Client: The target is a bacterial DUF4376 domain-containing protein, possibly just one domain of it: MSHVWTVQALDYAVSSGGKTNVVGTVHWRATKTQGDDIVEVYGTVGLADPGDTFIEWAKVTQADAIAWAKAALGSDEVTRLEASLDAQLTEKITPTTGSGRPWAA

The starting minibinder is: QSLEEITDEFLEKRAKKYGLSPDDFEEIRSAMIKFFRKNGYDGEFSEEETKRLLQALNYFFNYHYNNKIKPRQ

Folding the sequences together gives this model.
Amino acid sequence: MSHVWTVQALDYAVSSGGKTNVVGTVHWRATKTQGDDIVEVYGTVGLADPGDTFIEWAKVTQADAIAWAKAALGSDEVTRLEASLDAQLTEKITPTTGSGRPWAA
Amino acid sequence: QSLEEITDEFLEKRAKKYGLSPDDFEEIRSAMIKFFRKNGYDGEFSEEETKRLLQALNYFFNYHYNNKIKPRQ
């Protein structure tokens, strides 16, 4: 089982630093699944100026945006997010706590 | 070209502009290679794959420089 990252949206500046449609924010989502059990986390991350590494908007792929988001979050934060998914999934599959109302059964 | 060769060229182009000492250079280099290898960037890269990797290296560099190196300079 691995963590699945997706990009829900990119926010872009129409004009920035002489470039057109420059991505500045990645809206990311990460999930982990086992059988019918799925857990998720999501958020945003801001991107610095692309400088001379700029890729035209039309050529950006989801794989690119995922790599950008992970790089911009940093390895410690990516590790923390993925560990959170692991813990959430484990608890969902094998609960150690619960809640409920015995009279409502 | 390999992840190591691309990373070296990327960092060499930026070393003077950002005032990277040899220790800073090696710190970022090690962190970059470790991070990208863990994320499946290994083997030989075509010219097109290299261009795409460079943008991700740019965002890693900006994160690492601004959070790990610049505060110590």
């Amino acid at each position: 089982m691995s963590h699945v990252w997706t990009v829900q949206a990119l926010d872009y500046a129409v004009s920035s630093g002489g470039k057109t449609n420059v991505v500045g924010t990645v809206h990311w989502r990460a999930t982990k699944t086992q059988g019918d059990d799925i857990v998720e986390v999501y958020g945003t991350v801001g991107l610095a100026d692309p400088g001379d590494t700029f890729i035209e908007w039309a050529k950006v792929t989801q794989a690119d945006a995922i790599a950008w988001a992970k790089a911009a979050l940093g390895s410690d934060e990516v590790t923390r997010l993925e560990a959170s998914l692991d813990a959430q999934l484990t608890e969902k599959i094998t609960p150690t706590t619960g809640s409920g109302r015995p009279w409502a059964a | 070209q390999s992840l190591e060769e691309i990373t070296d060229e990327f960092l060499e182009k930026r070393a003077k502009k950002y005032g990277l000492s040899p220790d800073d250079f090696e710190e970022i280099r090690s962190a970059m290679i470790k991070f990208f290898r863990k994320n499946g960037y290994d083997g030989e890269f075509s010219e097109e794959e290299t261009k795409r990797l460079l943008q991700a290296l740019n965002y890693f560099f900006n994160y690492h420089y601004n959070n790990k190196i610049k505060p110590r300079q």

Consultant: All structures and binding outcomes here are computer predictions based on a model's interface score, not measurements.

Client: What happens with Asn39 to Gln and Asn62 to Gln in the binder?

Consultant: The pair is predicted to be tolerated. Gln39, in helix 2, keeps the hydrogen bond to target Lys70, and Gln62, in helix 3, still rests against target Ala48. Both sites seem to accept a longer amide. The start remains the working design.

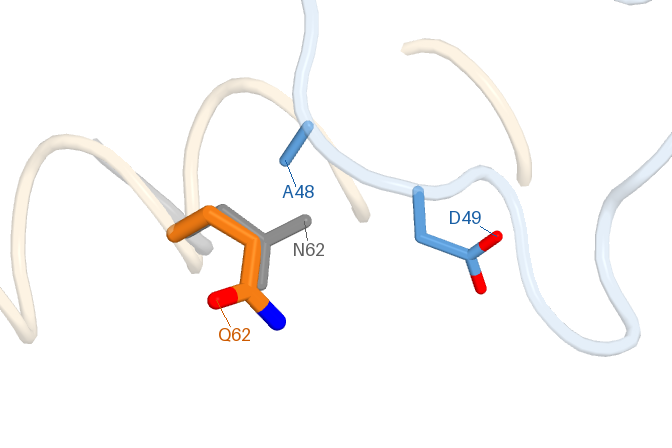
Asn62 to Gln beside target Ala48 and Asp49, with the old side chain gray, the new one orange and target residues blue. These views use one predicted model apiece and draw its polar contacts as dashes; the discussion ignores those that don't recur across predictions.

Client: And Phe36 to Trp with Arg52 to Tyr?

Consultant: That variant is far inferior by the score and is dropped. Arg52, in helix 3, forms a salt bridge with target Asp64 and a hydrogen bond to the target's Lys59 backbone, while Phe36, in helix 2, grazes target Ala71. The variant cannot be placed reliably, so lost charge and added bulk are both suspects.

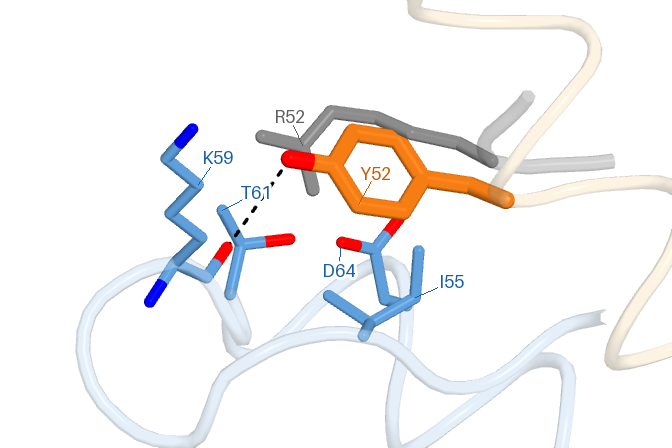
Arg52 to Tyr near target Ile55, Lys59 and Asp64.

Client: What about Ala56 to Pro?

Consultant: It is predicted to be tolerated, though not adopted. Alanine here in helix 3 only brushes the target, whereas the proline ring settles against target Ala67 and Trp68. Proline often strains a helix, and nearby contacts are both gained and lost, which may explain the even result.

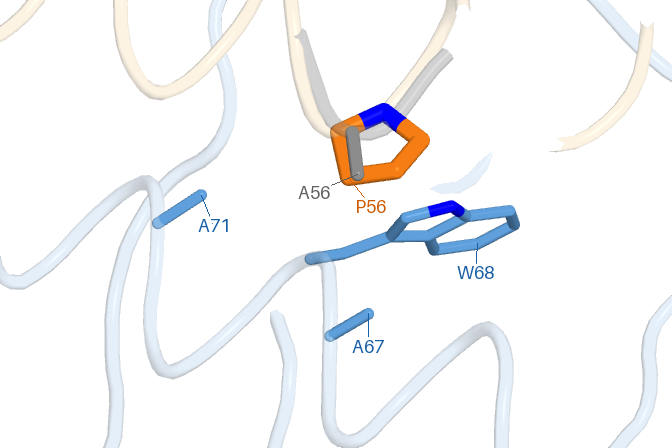
Ala56 to Pro beside target Ala67, Trp68 and Ala71.

Client: How do Asn58 to Ser and Tyr59 to Met fare together?

Consultant: They are predicted to be severely damaging, and neither is kept. In helix 3, Asn58 hydrogen-bonds to the target's Asp49 backbone and lies against its Pro50 and Thr53; the shorter serine loses the bond and hardly reaches those two. Met59 retains tyrosine's contacts with target Leu47 and Trp68, trading Pro50 for Ala48 and Ala71.

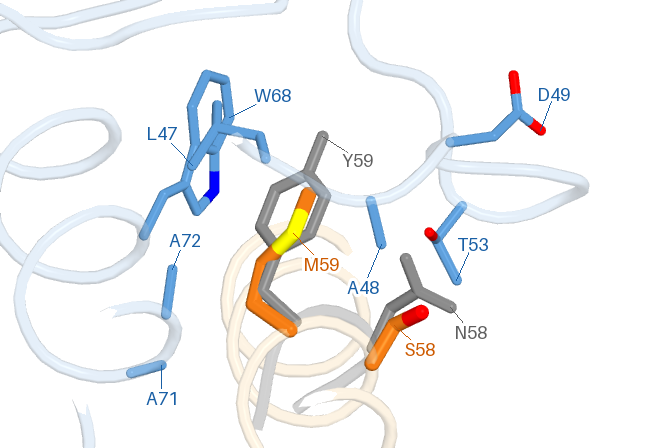
Asn58 to Ser and Tyr59 to Met near target Leu47, Asp49, Thr53 and Trp68.

Client: Suppose Tyr59 to Met comes with Arg52 to Lys instead?

Consultant: The score is essentially unchanged, as is the working design. Lys52 preserves arginine's salt bridge and backbone hydrogen bond, and Met59 fits the target's nonpolar patch of Leu47, Ala48, Trp68, Ala71 and Ala72. This suggests serine was the earlier problem, although lysine could be offsetting a cost of methionine.

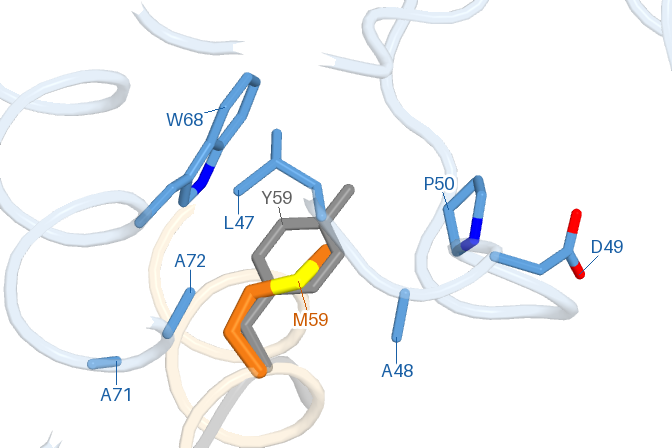
Tyr59 to Met among target Leu47, Ala48, Trp68, Ala71 and Ala72.

Client: And Arg52 to Lys with Ala56 to Pro?

Consultant: This pair is predicted to be advantageous and enters the working design. Lys52 keeps both polar links and also lies against target Asp64, Pro56 meets target Ala67 and Trp68, and binder Tyr59 gains target Ala72. Proline alone was neutral and lysine is untested alone, so the benefit may need both.

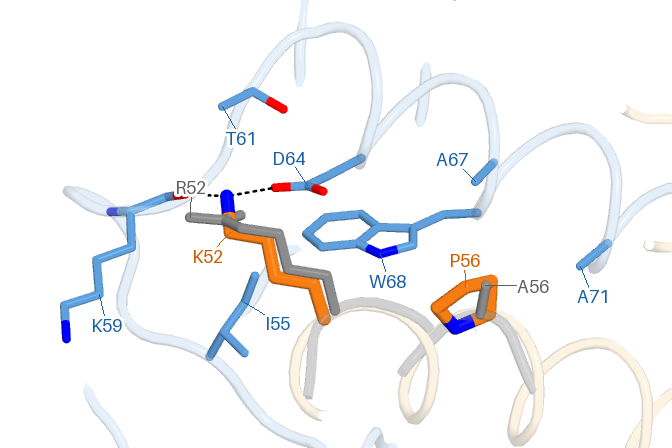
Arg52 to Lys and Ala56 to Pro near target Lys59, Asp64, Ala67 and Trp68.

Client: What does Tyr59 to Phe do?

Consultant: It is inferior by the score, so tyrosine stays. Both rings touch the same target residues, leaving the loss unexplained. The hydroxyl may help in this setting, but methionine was tolerated earlier without one.

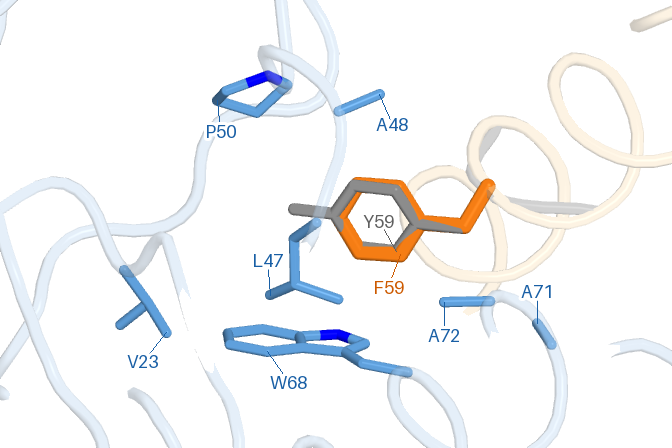
Tyr59 to Phe among target Leu47, Ala48, Trp68, Ala71 and Ala72.

Client: What about Phe36 to Ile?

Consultant: The prediction is heavily damaging, and Phe36 stays. Its light touch on target Ala71 disappears, and binder Lys52 sits less snugly against target Asp64. Those changes seem small for such a drop, so the ring may support the binder's own fold.

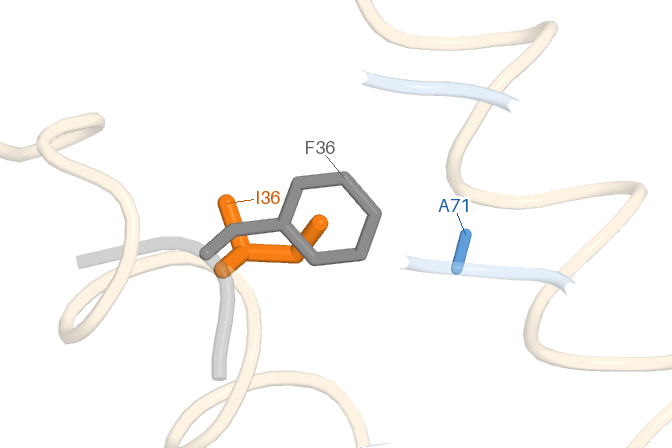
Phe36 to Ile near target Ala71.

Client: And Tyr63 to Asn?

Consultant: Asparagine is superior by the score and is carried forward. Tyrosine, in helix 3, leans on target Gly74, whereas Asn63 hydrogen-bonds to the backbone of target Ala72 and Leu73. These residues end a helix, where free carbonyls typically welcome a donor. That apparently outweighs losing binder Arg14's salt bridge with target Asp52 and binder Gln55's hydrogen bond to the target's Ile55 backbone.

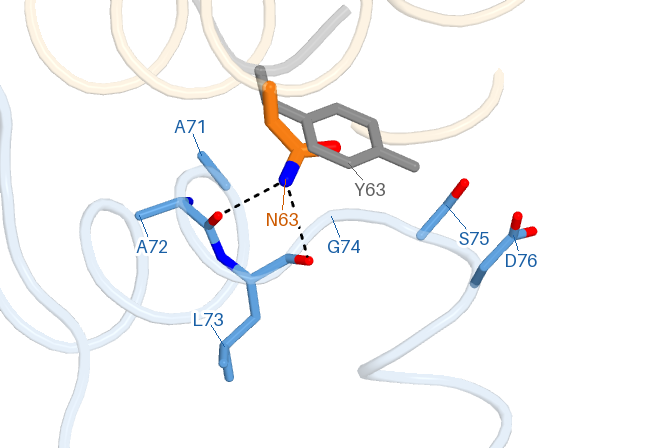
Tyr63 to Asn beside target Ala72, Leu73 and Gly74.

Client: How about Lys52 to Glu with Asn63 to Gln?

Consultant: Together they are predicted to be severely damaging and are rejected. No dependable binding arrangement emerges. Glutamate would put a negative charge where lysine pairs with target Asp64, and glutamine may overshoot asparagine's backbone partners, but their effects cannot be separated.

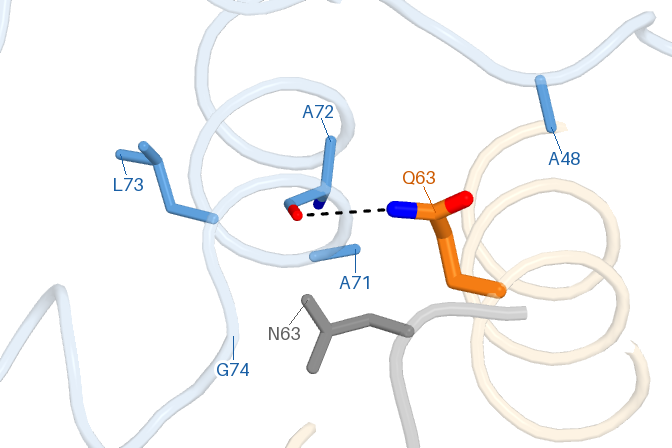
Asn63 to Gln near target Ala72, Leu73 and Gly74.

Client: What follows from Ile28 to Ala?

Consultant: The variant is far inferior by the score, so Ile28 remains. Neither side chain, in helix 2, makes lasting contact with the target, yet the interface shifts: binder Lys52 loses its backbone hydrogen bond, and binder Leu54 leaves target Thr53. Shrinking isoleucine plausibly loosens the core that positions the helices.

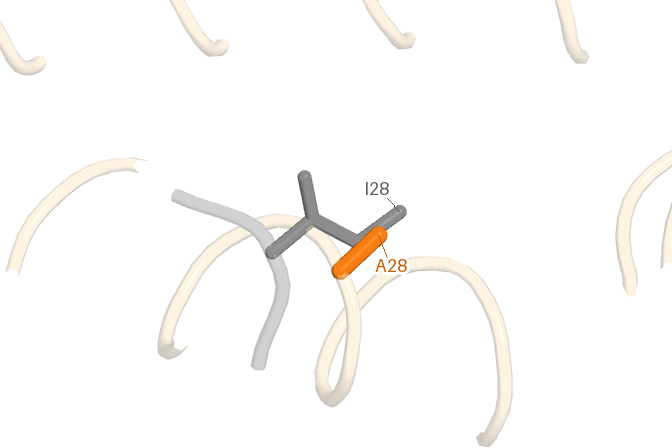
Ile28 to Ala, with no target residue close enough to show.

Client: And Phe35 to Met with Gln55 to Trp?

Consultant: That is predicted to be strongly damaging and is discarded. Phe35, in helix 2, covers target Lys70, Ala71 and Ser75, while Gln55, in helix 3, fits among target Pro50, Thr53 and Trp68. The variant's placement is too uncertain to assign contacts. Tryptophan may crowd its site, or methionine may cover less well than a ring.

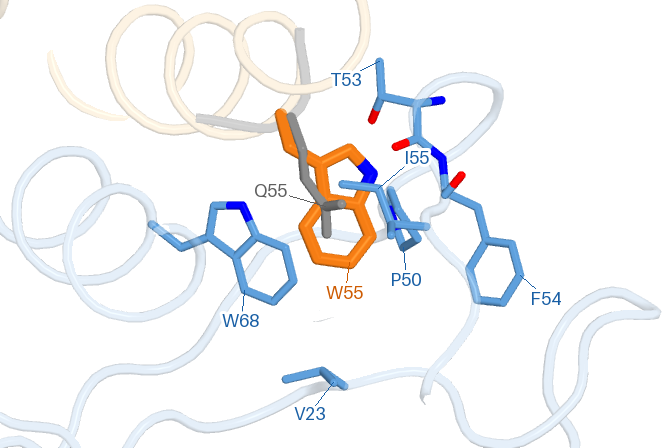
Gln55 to Trp near target Pro50, Thr53, Ile55 and Trp68.

Client: What about Phe35 to Trp with Leu54 to Arg?

Consultant: By the score it is inferior, and the working design stands. Trp35 keeps target Lys70 and Ser75 but exchanges Ala71 for Val78. Arg54, in helix 3, touches target Thr53 just as leucine does. Either the shifted ring or the new charge could be responsible.

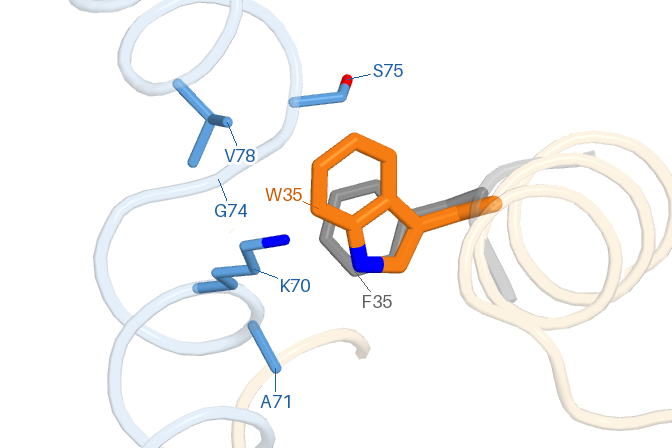
Phe35 to Trp beside target Lys70, Ala71, Ser75 and Val78.

Client: And Lys51 to Tyr?

Consultant: It is predicted to be tolerated but is not taken up. Lysine, in helix 3, has no persistent target partner; tyrosine hydrogen-bonds to the target's Phe54 backbone. Binder Gln55 meanwhile loses target Pro50, perhaps cancelling any gain.

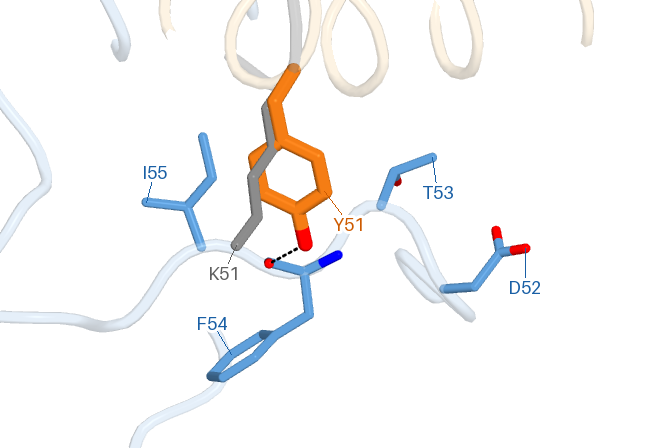
Lys51 to Tyr near target Thr53, Phe54 and Ile55.

Client: How does Gln55 to Asn with Lys68 to Gln compare?

Consultant: It comes out inferior by the score and is set aside. Asn55 gains hydrogen bonds to target Thr53, but Gln68, in helix 3, loses lysine's salt bridge with target Asp76. Binder Lys52 and Asn63 also give up backbone hydrogen bonds. The new bonds seem not to repay these losses, though neither substitution is isolated.

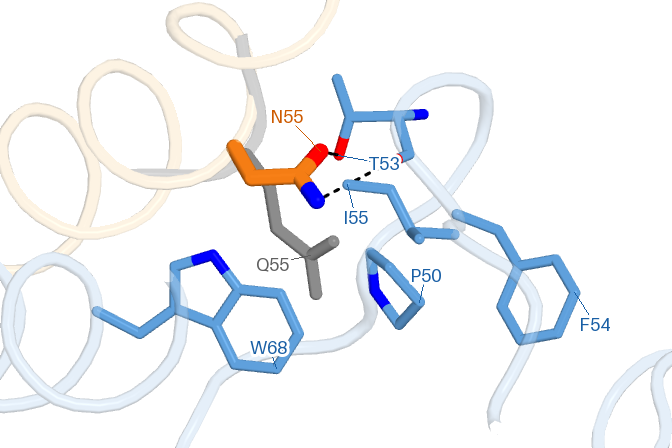
Gln55 to Asn near target Pro50, Thr53, Ile55 and Trp68.

Client: What about Phe60 to Met with Asn63 to Phe?

Consultant: A large drop in the score marks this as damaging, so neither is kept. Position 60, in helix 3, skims target Ala71 either way. Phe63 lies against target Leu73 and Gly74 but cannot make asparagine's hydrogen bonds. That fits the earlier preference for asparagine over tyrosine, although Met60 may contribute.

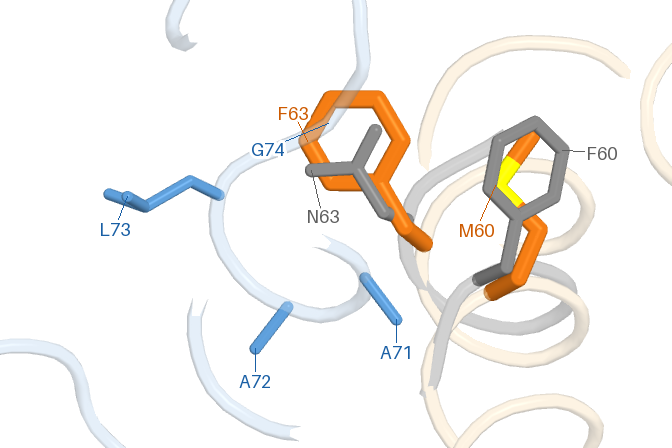
Phe60 to Met and Asn63 to Phe near target Ala71, Ala72, Leu73 and Gly74.

Client: And Gly43 to Asp?

Consultant: It is predicted to be tolerated, and the working design keeps glycine. Neither residue engages the target from this binder loop, which presumably has room for the charge.

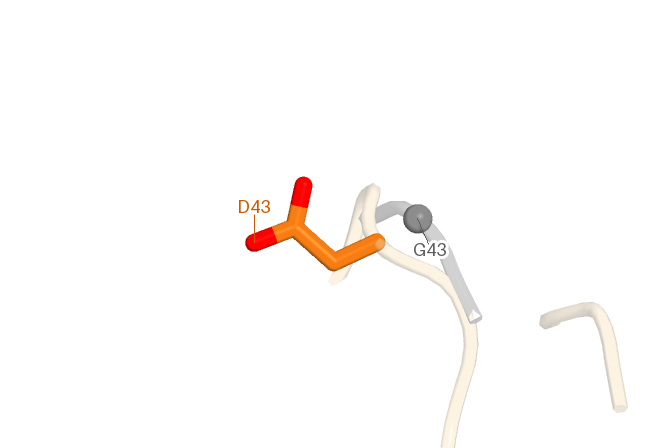
Gly43 to Asp, with no target residue near enough to show.

Client: What happens with Asn39 to Gln and His64 to Gln?

Consultant: The pair is predicted to be advantageous and is adopted. Gln39 maintains the hydrogen bond to target Lys70, and position 64, in helix 3, has no stable target contact before or after. Binder Arg14, in helix 1, regains its salt bridge with target Asp52. The benefit may be indirect, and neither substitution can be credited alone.

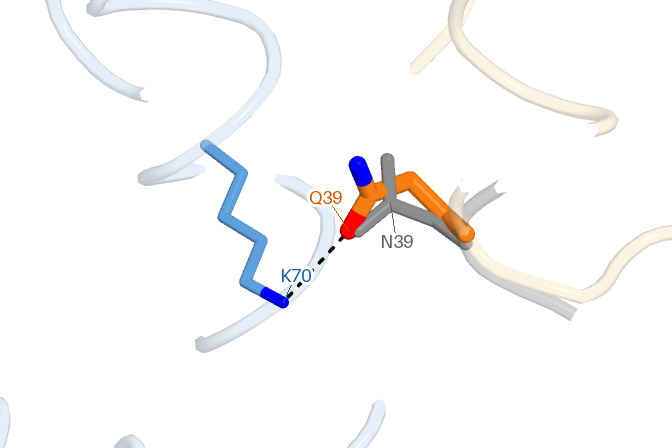
Asn39 to Gln beside target Lys70.

Client: Which design is best overall?

Consultant: The one combining Asn39 to Gln, Arg52 to Lys, Ala56 to Pro, Tyr63 to Asn and His64 to Gln. It is far superior to the start by the score, with a confidently predicted interface: QSLEEITDEFLEKRAKKYGLSPDDFEEIRSAMIKFFRKQGYDGEFSEEETKKLLQPLNYFFNNQYNNKIKPRQ

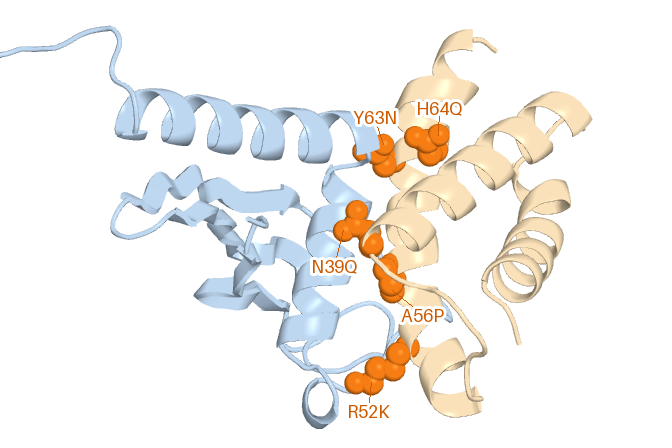
The final complex, with the target pale blue, the binder pale orange and side chains that differ from the start as orange spheres.

Client: So what does this target want from a binder?

Consultant: The predictions favor an interface carried mainly by binder helix 3. Position 52 suits a positive side chain, here lysine, reaching target Asp64 and the Lys59 backbone. Gln55, Pro56 and Tyr59 gather around target Trp68, with tyrosine also covering the neighboring nonpolar patch. Leu54 and Asn58 meet target Thr53, and position 63 favors a short amide bonding to the backbone of target Ala72 and Leu73.

From helix 2, Phe35 and an amide at 39 hold the region around target Lys70, while binder Arg14 and Lys68 pair with target Asp52 and Asp76.

The predictions argue against Ala28, Ile36 and Phe59 in the binder, and against an aromatic ring at 63. More tentatively, since the evidence comes from paired substitutions, they disfavor removing the positive charge at 52 or 68, shortening Asn58, or replacing Phe35 or Gln55.